# A minibinder against an SCP2 sterol-binding domain

The binder covers a helical patch on an SCP2 sterol-binding domain-containing protein from Acidithiobacillus, where leucine and methionine side chains lie beside a pair of lysines. All structures and outcomes here are computational predictions, and none comes from an assay.

Target: MERFLSIPWMEAYAAHCSADEALAAALKGFNASIEYGWLDTDYPNVYLTLVNGLPHGVTETLPKKAQLRVHASRETWMRIHQRELSGKKAFLTQQLQFRGSMLTLLKYMDPFNATFRRMGDIPANF

Starting binder, 66 residues: SLDAKAFVEDPKNRILTNIVIAYELARQAAEDDDDDLEEAFASYEKDLLKYFSIKEIDELVAALKA

This is the structural model for those sequences.
């Protein structure tokens, strides 16, 4: 069982999401690096690069700023992982901090919300 | 009159434009039995009504989706 948002956790999570045909289709055309981070915990950020909606790498460093950045408290991430709180609800109630193109968020909110739901499929420590 | 396209493209309006986007996302997420989402939508709507009529809000959303 890996720590939530560690490199090995994120690699398993990304592979799991890419195996979902409906989700992969919904993310077709999406190209970005996404920073996942913490508001209240000293864990490192993790970066997932998507090319045409498919995973193309997981790192703890990027040479430049990620296009999309999402941060939450440990408690909020636990609630998302437990599916007690959706990613969409967490964002709209300001528990998930988003930085990046809001137009991108408007276009892809439903598949992004589905990816947050799939986080609960991969066991994690916090 | 409001030039909605020019408004949403002007970086000086980024904060208000982001509230318009959040308003539309909350509207799309509306589930009558989720008090927190209903409260979020009402809060975004209330903030926008300080600056725009309902008709103008609709024009801003349409410009963002165009």
């Amino acid at each position: 069982m890996e720590r939530f948002l560690s490199i090995p956790w994120m690699e398993a999570y990304a592979a799991h999401c890419s195996a979902d045909e409906a989700l992969a289709a919904a993310l077709k055309g999406f190209n970005a690096s996404i920073e996942y981070g913490w508001l209240d915990t000293d864990y490192p950020n993790v970066y997932l690069t998507l090319v045409n909606g498919l995973p193309h790498g997981v790192t703890e460093t990027l040479p430049k700023k990620a296009q999309l950045r999402v941060h939450a408290s440990r408690e909020t991430w636990m609630r998302i992982h437990q599916r007690e709180l959706s990613g969409k609800k967490a964002f709209l109630t300001q528990q998930l901090q988003f930085r990046g193109s809001m137009l991108t968020l408007l276009k892809y909110m439903d598949p992004f919300n589905a990816t947050f739901r799939r986080m609960g499929d991969i066991p994690a420590n916090f | 009159s409001l030039d909605a396209k020019a408004f949403v493209e002007d970086p000086k309006n980024r904060i208000l434009t982001n509230i318009v986007i959040a308003y539309e996302l909350a509207r799309q997420a509306a589930e009558d039995d989720d008090d927190d989402l209903e409260e979020a939508f009402a809060s975004y709507e209330k903030d926008l009504l300080k600056y725009f009529s309902i008709k103008e809000i609709d024009e801003l959303v349409a410009a963002l989706k165009a």

The binder's second helix lies across target Leu92, Met102, Leu103, Leu105, Leu106 and Met109, reaching target Lys88 at its end. The following loop and third helix meet target Lys89. Each trial modifies the working design, the best so far.

## Trial 1: p.Asn18Leu + p.Leu25Phe + p.Leu64Arg

Binder Asn18 rests on target Met102, Leu25 on target Leu105, Leu106 and Met109, and Leu64 on target Leu103. The substitutions are predicted to reduce affinity sharply. No reliable pose emerges. A rigid ring at 25 or a charge beside the hydrophobic patch could be responsible.

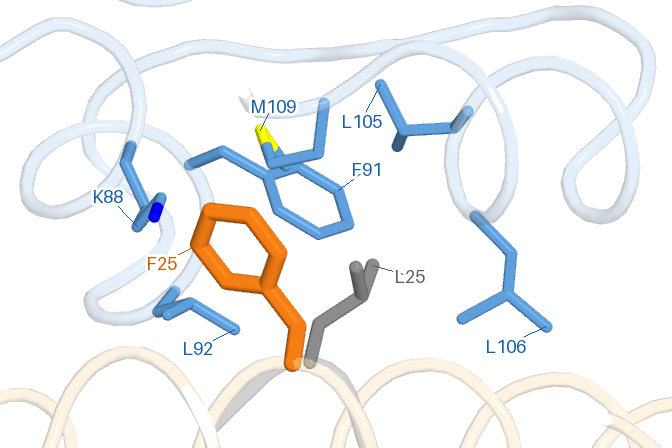
p.Leu25Phe on the earlier design's pose near target Leu105, Leu106 and Met109, with the old side chain gray, the new orange and target residues blue. Here and below, any dashes link polar atoms that lie close in one sampled model; a bond that most other predictions lack is treated as absent in the text.

## Trial 2: p.Asn18Met + p.Glu24Gln

Binder Asn18 touches target Met102, and Glu24 lies against target Leu106. In the prediction, this pair falls far below the working design. Its placement is uncertain, and the original contacts offer little explanation for such mild changes costing so much.

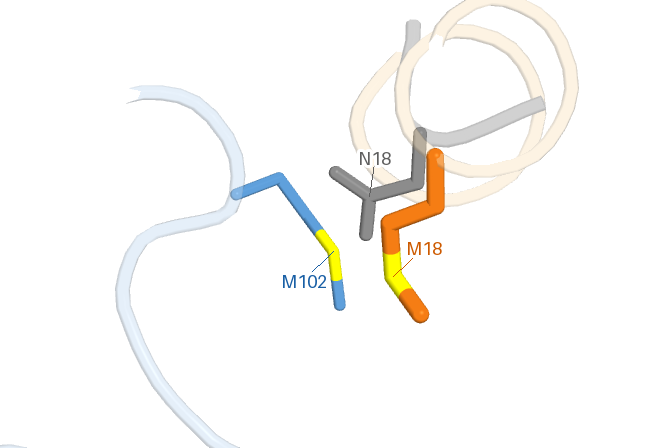
p.Asn18Met beside target Met102.

## Trial 3: p.Ala29Glu + p.Asp34Thr + p.Ala40Gly

Binder Ala29 meets target Lys88, Asp34 forms a salt bridge with target Lys89, and Ala40 grazes target Leu92. The set seems to diminish predicted affinity greatly. The complex is poorly defined, perhaps because threonine cannot keep the salt bridge and glycine loosens the third helix.

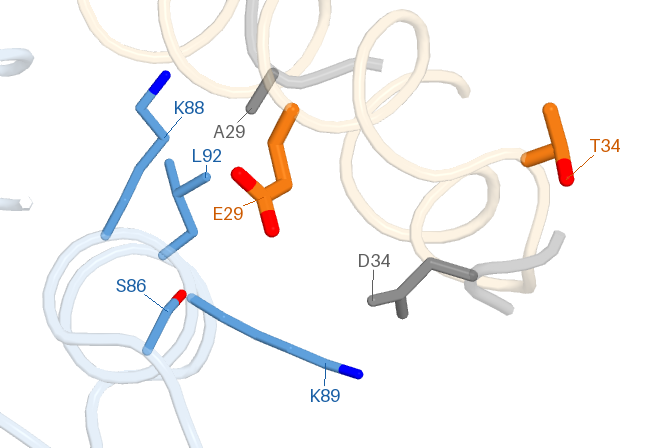
p.Ala29Glu + p.Asp34Thr near target Lys88, Lys89 and Leu92.

## Trial 4: p.Leu25Gln + p.Ala26Met + p.Leu64Val

Binder Leu25 sits among target Leu105, Leu106 and Met109, while Ala26 touches target Leu92 and Leu64 target Leu103. These substitutions strongly reduce predicted affinity. No dependable pose remains. Glutamine puts an amide into hydrocarbon surroundings, and methionine may need more room than alanine leaves.

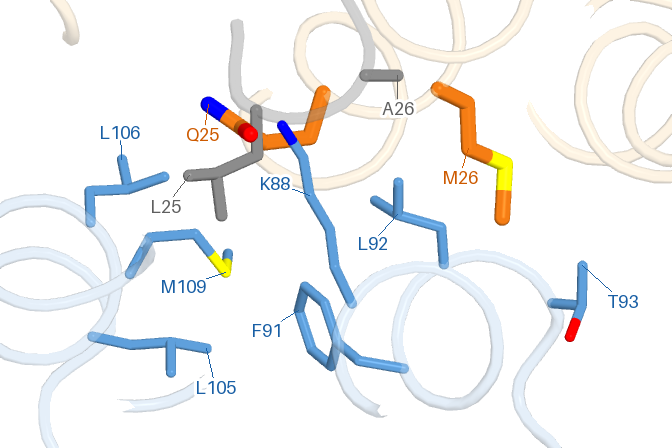
p.Leu25Gln + p.Ala26Met near target Leu92, Leu105, Leu106 and Met109.

## Trial 5: p.Val8Leu + p.Ile15Lys + p.Glu38Lys

None of these binder residues touches the target consistently. The variant is predicted to outperform the working design, and replaces it. The new side chains also stay off the target, and binder Leu64 loses its packing against target Leu103. Contacts do not explain the gain, which might reflect helix stability or altered surface charge.

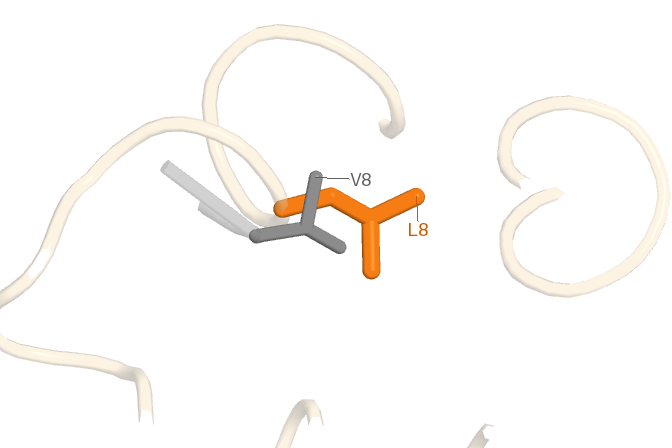
p.Val8Leu, with no target residue close enough to draw.

## Trial 6: p.Ala22Phe + p.Gln28Glu + p.Val61Ile

Binder Ala22 only brushes target Leu92 and Met102, while Gln28 and Val61 have no lasting target contact. The set seems to diminish predicted affinity and is not kept. Binder Phe22 reaches target Phe91 and Met102, but Ala26 loses target Leu92. Positions 28 and 61 remain out of contact. The added packing may not offset that loss, or the other substitutions may carry a cost.

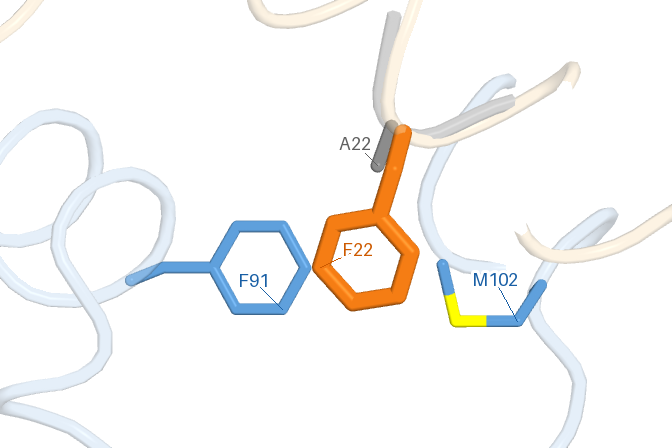
p.Ala22Phe beside target Phe91 and Met102.

## Trial 7: p.Ala22Ser + p.Leu25Met + p.Asp34Glu

Binder Ala22 skims target Leu92 and Met102, Leu25 fits against target Leu105, Leu106 and Met109, and Asp34 pairs with target Lys89. The substitutions are predicted to weaken binding severely. The binder finds no convincing placement. Methionine stays hydrophobic and glutamate acidic, so shape and reach may matter, though serine also brings a hydroxyl to a nonpolar spot.

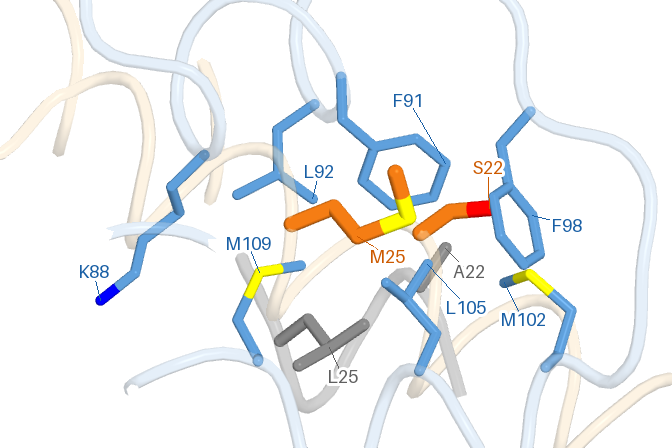
p.Leu25Met + p.Ala22Ser on the earlier design's pose near target Leu92, Met102, Leu105 and Met109.

## Trial 8: p.Ala22Phe + p.Ala30Leu

Binder Ala22 lightly touches target Leu92 and Met102, and Ala30, in the loop, makes no regular target contact. This pair surpasses the working design in the prediction and is carried forward. Phe22 now lies against both target residues, while Leu30 stays clear. Binder Asp32 gains a salt bridge to target Lys88, and binder Tyr44 a hydrogen bond to target Gln94. The ring plausibly fills space that alanine leaves empty, but trial 6 shows that its companions matter.

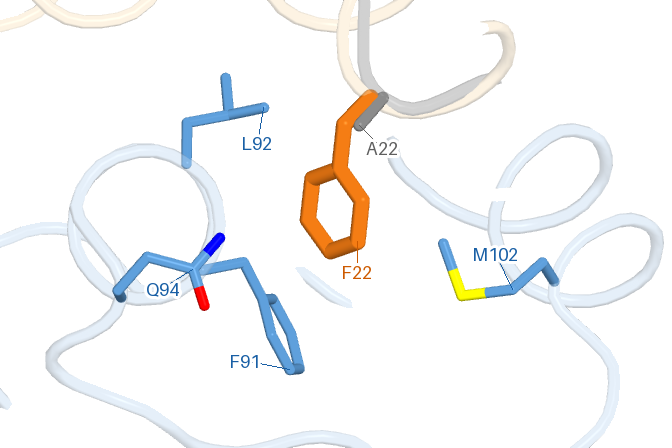
p.Ala22Phe among target Phe91, Leu92, Gln94 and Met102.

## Trial 9: p.Asn18Trp + p.Ile21Trp + p.Leu64Trp

Binder Ile21 contacts target Met102, Leu103 and Leu106, while Asn18 and Leu64 just brush target Met102 and Leu103, respectively. The set seems to cut predicted affinity drastically. Trp18 rests on target Met102, Trp21 keeps the isoleucine's partners, and Trp64 lacks stable contact. Binder Leu25 trades target Leu105 and Leu106 for Leu92, binder Ala40 meets target Thr93, and the Asp32 salt bridge disappears. The bulky rings probably shift the helix from its seat.

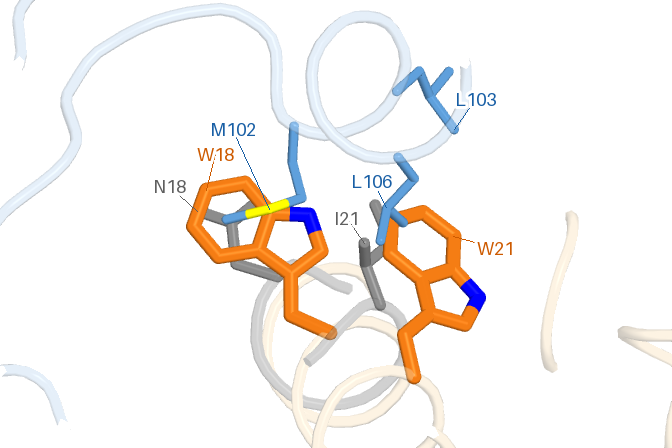
p.Ile21Trp + p.Asn18Trp beside target Met102, Leu103 and Leu106.

## Trial 10: p.Asn18Tyr + p.Phe22Trp + p.Asp36Asn

Binder Asn18 grazes target Met102, Phe22 covers target Leu92 and Met102, and Asp36 forms a salt bridge with target Lys89. These substitutions greatly reduce predicted affinity. No pose can be trusted. Two larger rings may crowd target Met102, while asparagine removes a complementary charge.

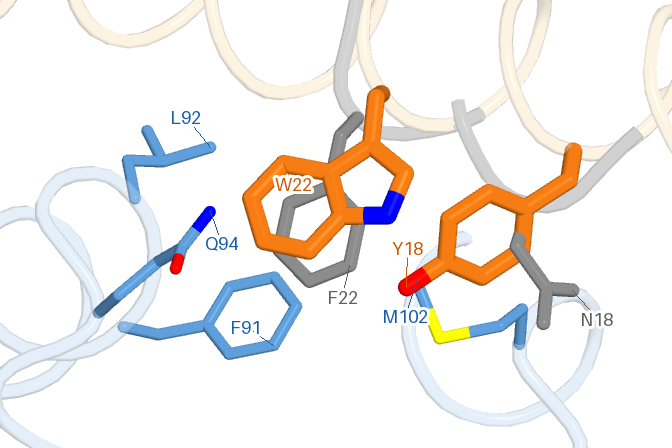
p.Phe22Trp + p.Asn18Tyr near target Phe91, Leu92 and Met102.

## Trial 11: p.Asp36Asn + p.Ala40Asn

Binder Asp36 pairs with target Lys89, and Ala40 lies at the edge of target Leu92. The variant is predicted to trail the working design by a wide margin. Its binding mode is unresolved. Asparagine keeps aspartate's size without its charge, which points to the salt bridge, although an amide beside target Leu92 could also hurt.

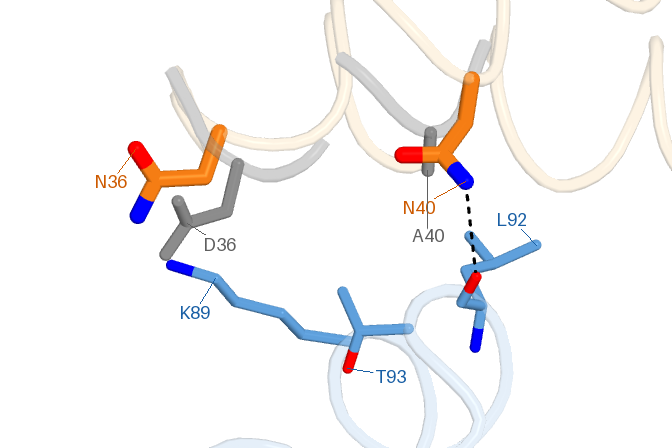
p.Asp36Asn + p.Ala40Asn near target Lys89, Leu92 and Thr93.

## Trial 12: p.Asp34Tyr + p.Asp36Trp

Both binder aspartates lie against target Lys89 and form salt bridges with it. The pair of substitutions seems to diminish predicted affinity steeply. No credible pose is found. Aromatic rings can pack along a lysine, but here they apparently cannot replace two carboxylates.

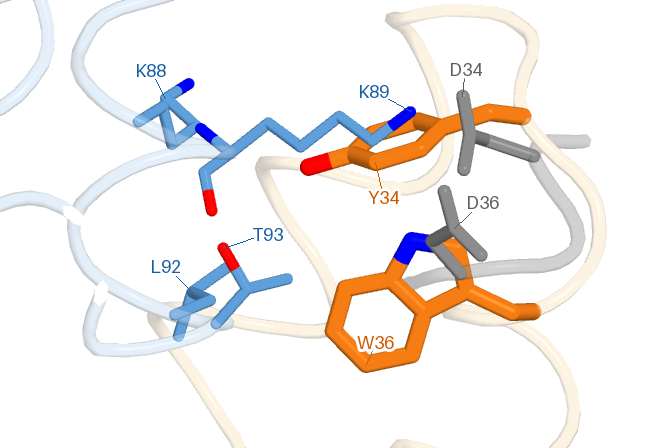
p.Asp36Trp + p.Asp34Tyr near target Lys88, Lys89 and Thr93.

## Trial 13: p.Leu25Tyr + p.Ala29Leu + p.Tyr44Phe

Binder Leu25 contacts target Leu105, Leu106 and Met109, and Ala29 skims target Lys88 and Leu92. Binder Tyr44 hydrogen-bonds to target Gln94 and the Leu92 backbone. The substitutions are expected to reduce affinity heavily. The placement becomes unreliable, as with every replacement of Leu25 so far. Crowding at 25 and 29 is plausible, and the effect of removing the hydroxyl at 44 cannot be separated out.

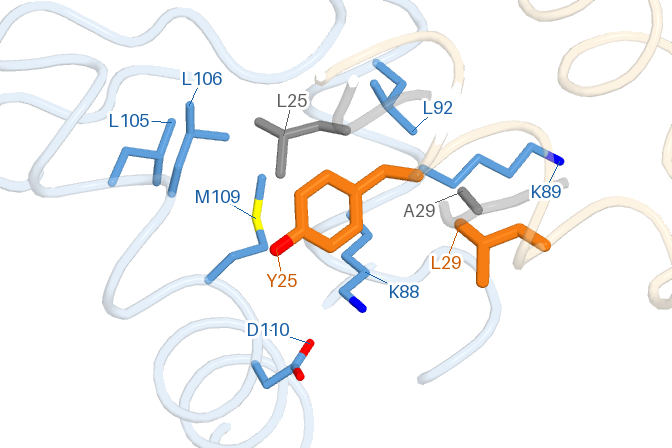
p.Leu25Tyr + p.Ala29Leu near target Lys88, Leu92, Leu105 and Met109.

## Trial 14: p.Phe22Met + p.Glu24Lys + p.Tyr44Trp

Binder Phe22 rests on target Leu92 and Met102, Glu24 brushes target Leu106, and Tyr44 hydrogen-bonds to target Leu92 and Gln94. The prediction places this set well below the working design. Met22 contacts target Phe91, Leu92 and Met102, and Lys24 leans on target Leu106, but Trp44 only grazes the tyrosine's partners. Binder Leu25 loses target Leu105, and the Asp32 salt bridge breaks, suggesting a poorer overall fit.

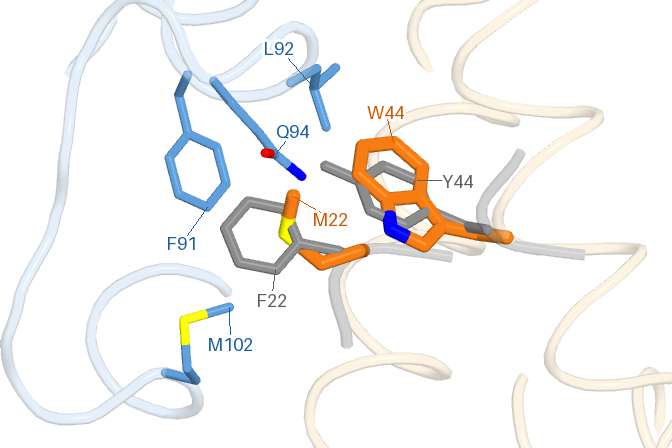
p.Phe22Met + p.Tyr44Trp near target Phe91, Leu92, Gln94 and Met102.

## Trial 15: p.Glu24Asp + p.Leu37Trp + p.Tyr44Phe

Binder Glu24 skims target Leu106, Leu37 nestles against target Lys89 and Leu92, and Tyr44 hydrogen-bonds to target Leu92 and Gln94. The set seems to lower predicted affinity dramatically. No well-defined complex results. Tryptophan may be too large at 37, and aspartate is a poorer helix former than glutamate.

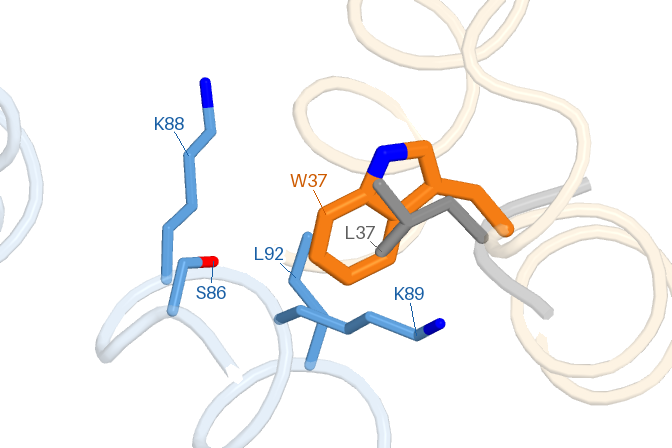
p.Leu37Trp near target Lys88, Lys89 and Leu92.

## Trial 16: p.Leu2Phe + p.Glu31Asp + p.Tyr44Lys

Binder Leu2 and Glu31 are loop residues without persistent target contacts, whereas Tyr44 hydrogen-bonds to target Gln94 and the Leu92 backbone. The substitutions are predicted to enhance affinity, giving a new working design. None of the new side chains holds a target contact, and binder Asp32 releases target Lys88. The contacts leave the gain unexplained, but that salt bridge and the tyrosine's hydrogen bonds appear dispensable here.

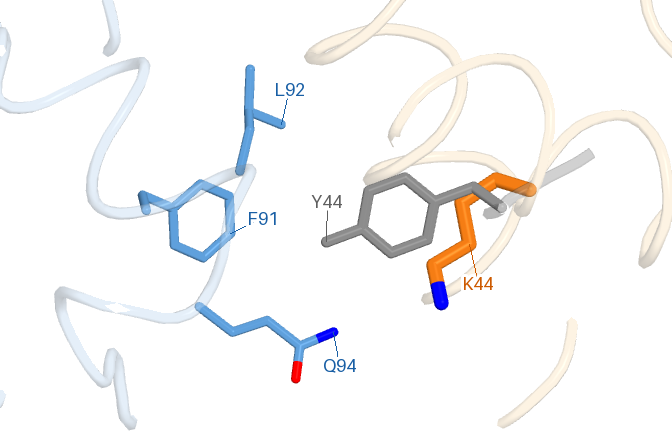
p.Tyr44Lys near target Phe91, Leu92 and Gln94.

## Trial 17: p.Glu24Ala + p.Ala29Ile + p.Asp36Arg

Binder Glu24 grazes target Leu106, Ala29 meets target Lys88, and Asp36 pairs with target Lys89. The variant is predicted to fall far short of the working design. Ala24 is out of contact, Ile29 touches target Lys88 and Leu92, and Arg36 turns to target Thr93 and Gln95.

The interface rearranges. Binder Gln28 hydrogen-bonds to target Lys88, and binder Asp32 pairs with target Lys89. Binder Leu25 swaps target Leu105 for Leu92, while Phe22 loses target Met102 and Leu37 loses target Lys89. Charge reversal beside the lysine and added bulk at 29 probably displace the binder.

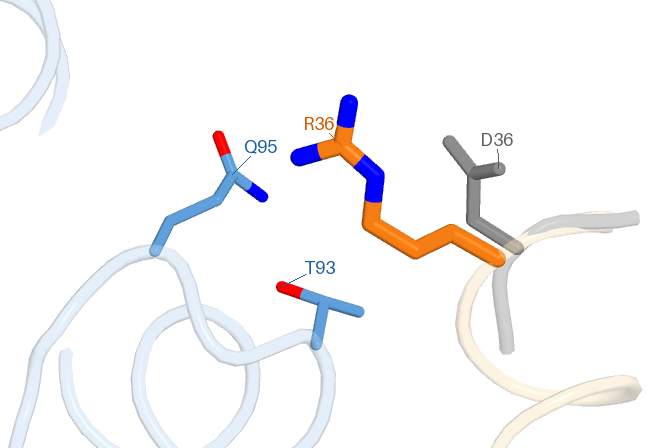
p.Asp36Arg near target Thr93 and Gln95, with the old binder laid onto the new pose.

## What this target wants from a binder

The best design comes from trial 16 and combines the substitutions of trials 5, 8 and 16. It is predicted to bind far better than the starting design, with a confidently modelled interface.

Final binder: SFDAKAFLEDPKNRKLTNIVIFYELARQALDDDDDDLKEAFASKEKDLLKYFSIKEIDELVAALKA

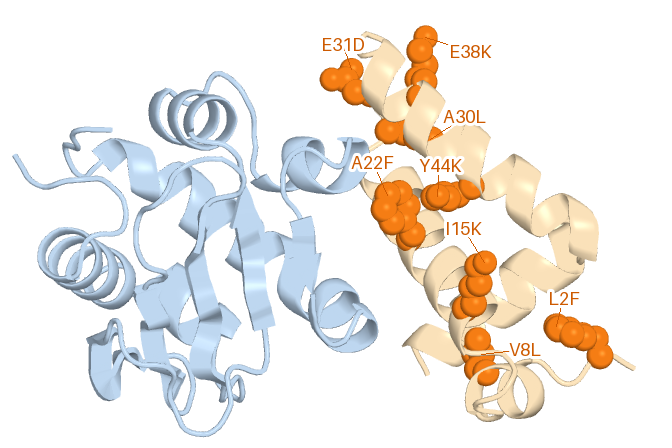
The final complex, with the target pale blue, the binder pale orange and side chains that differ from the start as orange spheres.

The predictions favor a hydrophobic second helix with closely matched side chains. Binder Ile21 covers target Met102, Leu103 and Leu106, Phe22 covers target Phe91, Leu92 and Met102, and Leu25 covers target Leu105, Leu106 and Met109. Binder Leu37 and Leu64 add aliphatic packing on target Leu92 and Leu106, respectively. Around these, the predictions favor small residues: binder Asn18 against target Met102, Ala29 against target Lys88 and Ala40 against target Leu92. Target Lys89 is best served by two short acidic side chains, binder Asp34 and Asp36.

The changes to avoid are replacing binder Leu25, disturbing that aspartate pair, and forcing tryptophan or other large rings into already occupied positions. Binder position 44 need not hydrogen-bond, and positions off the interface are worth varying. Every trial combines substitutions, so these preferences are inferences from recurring patterns.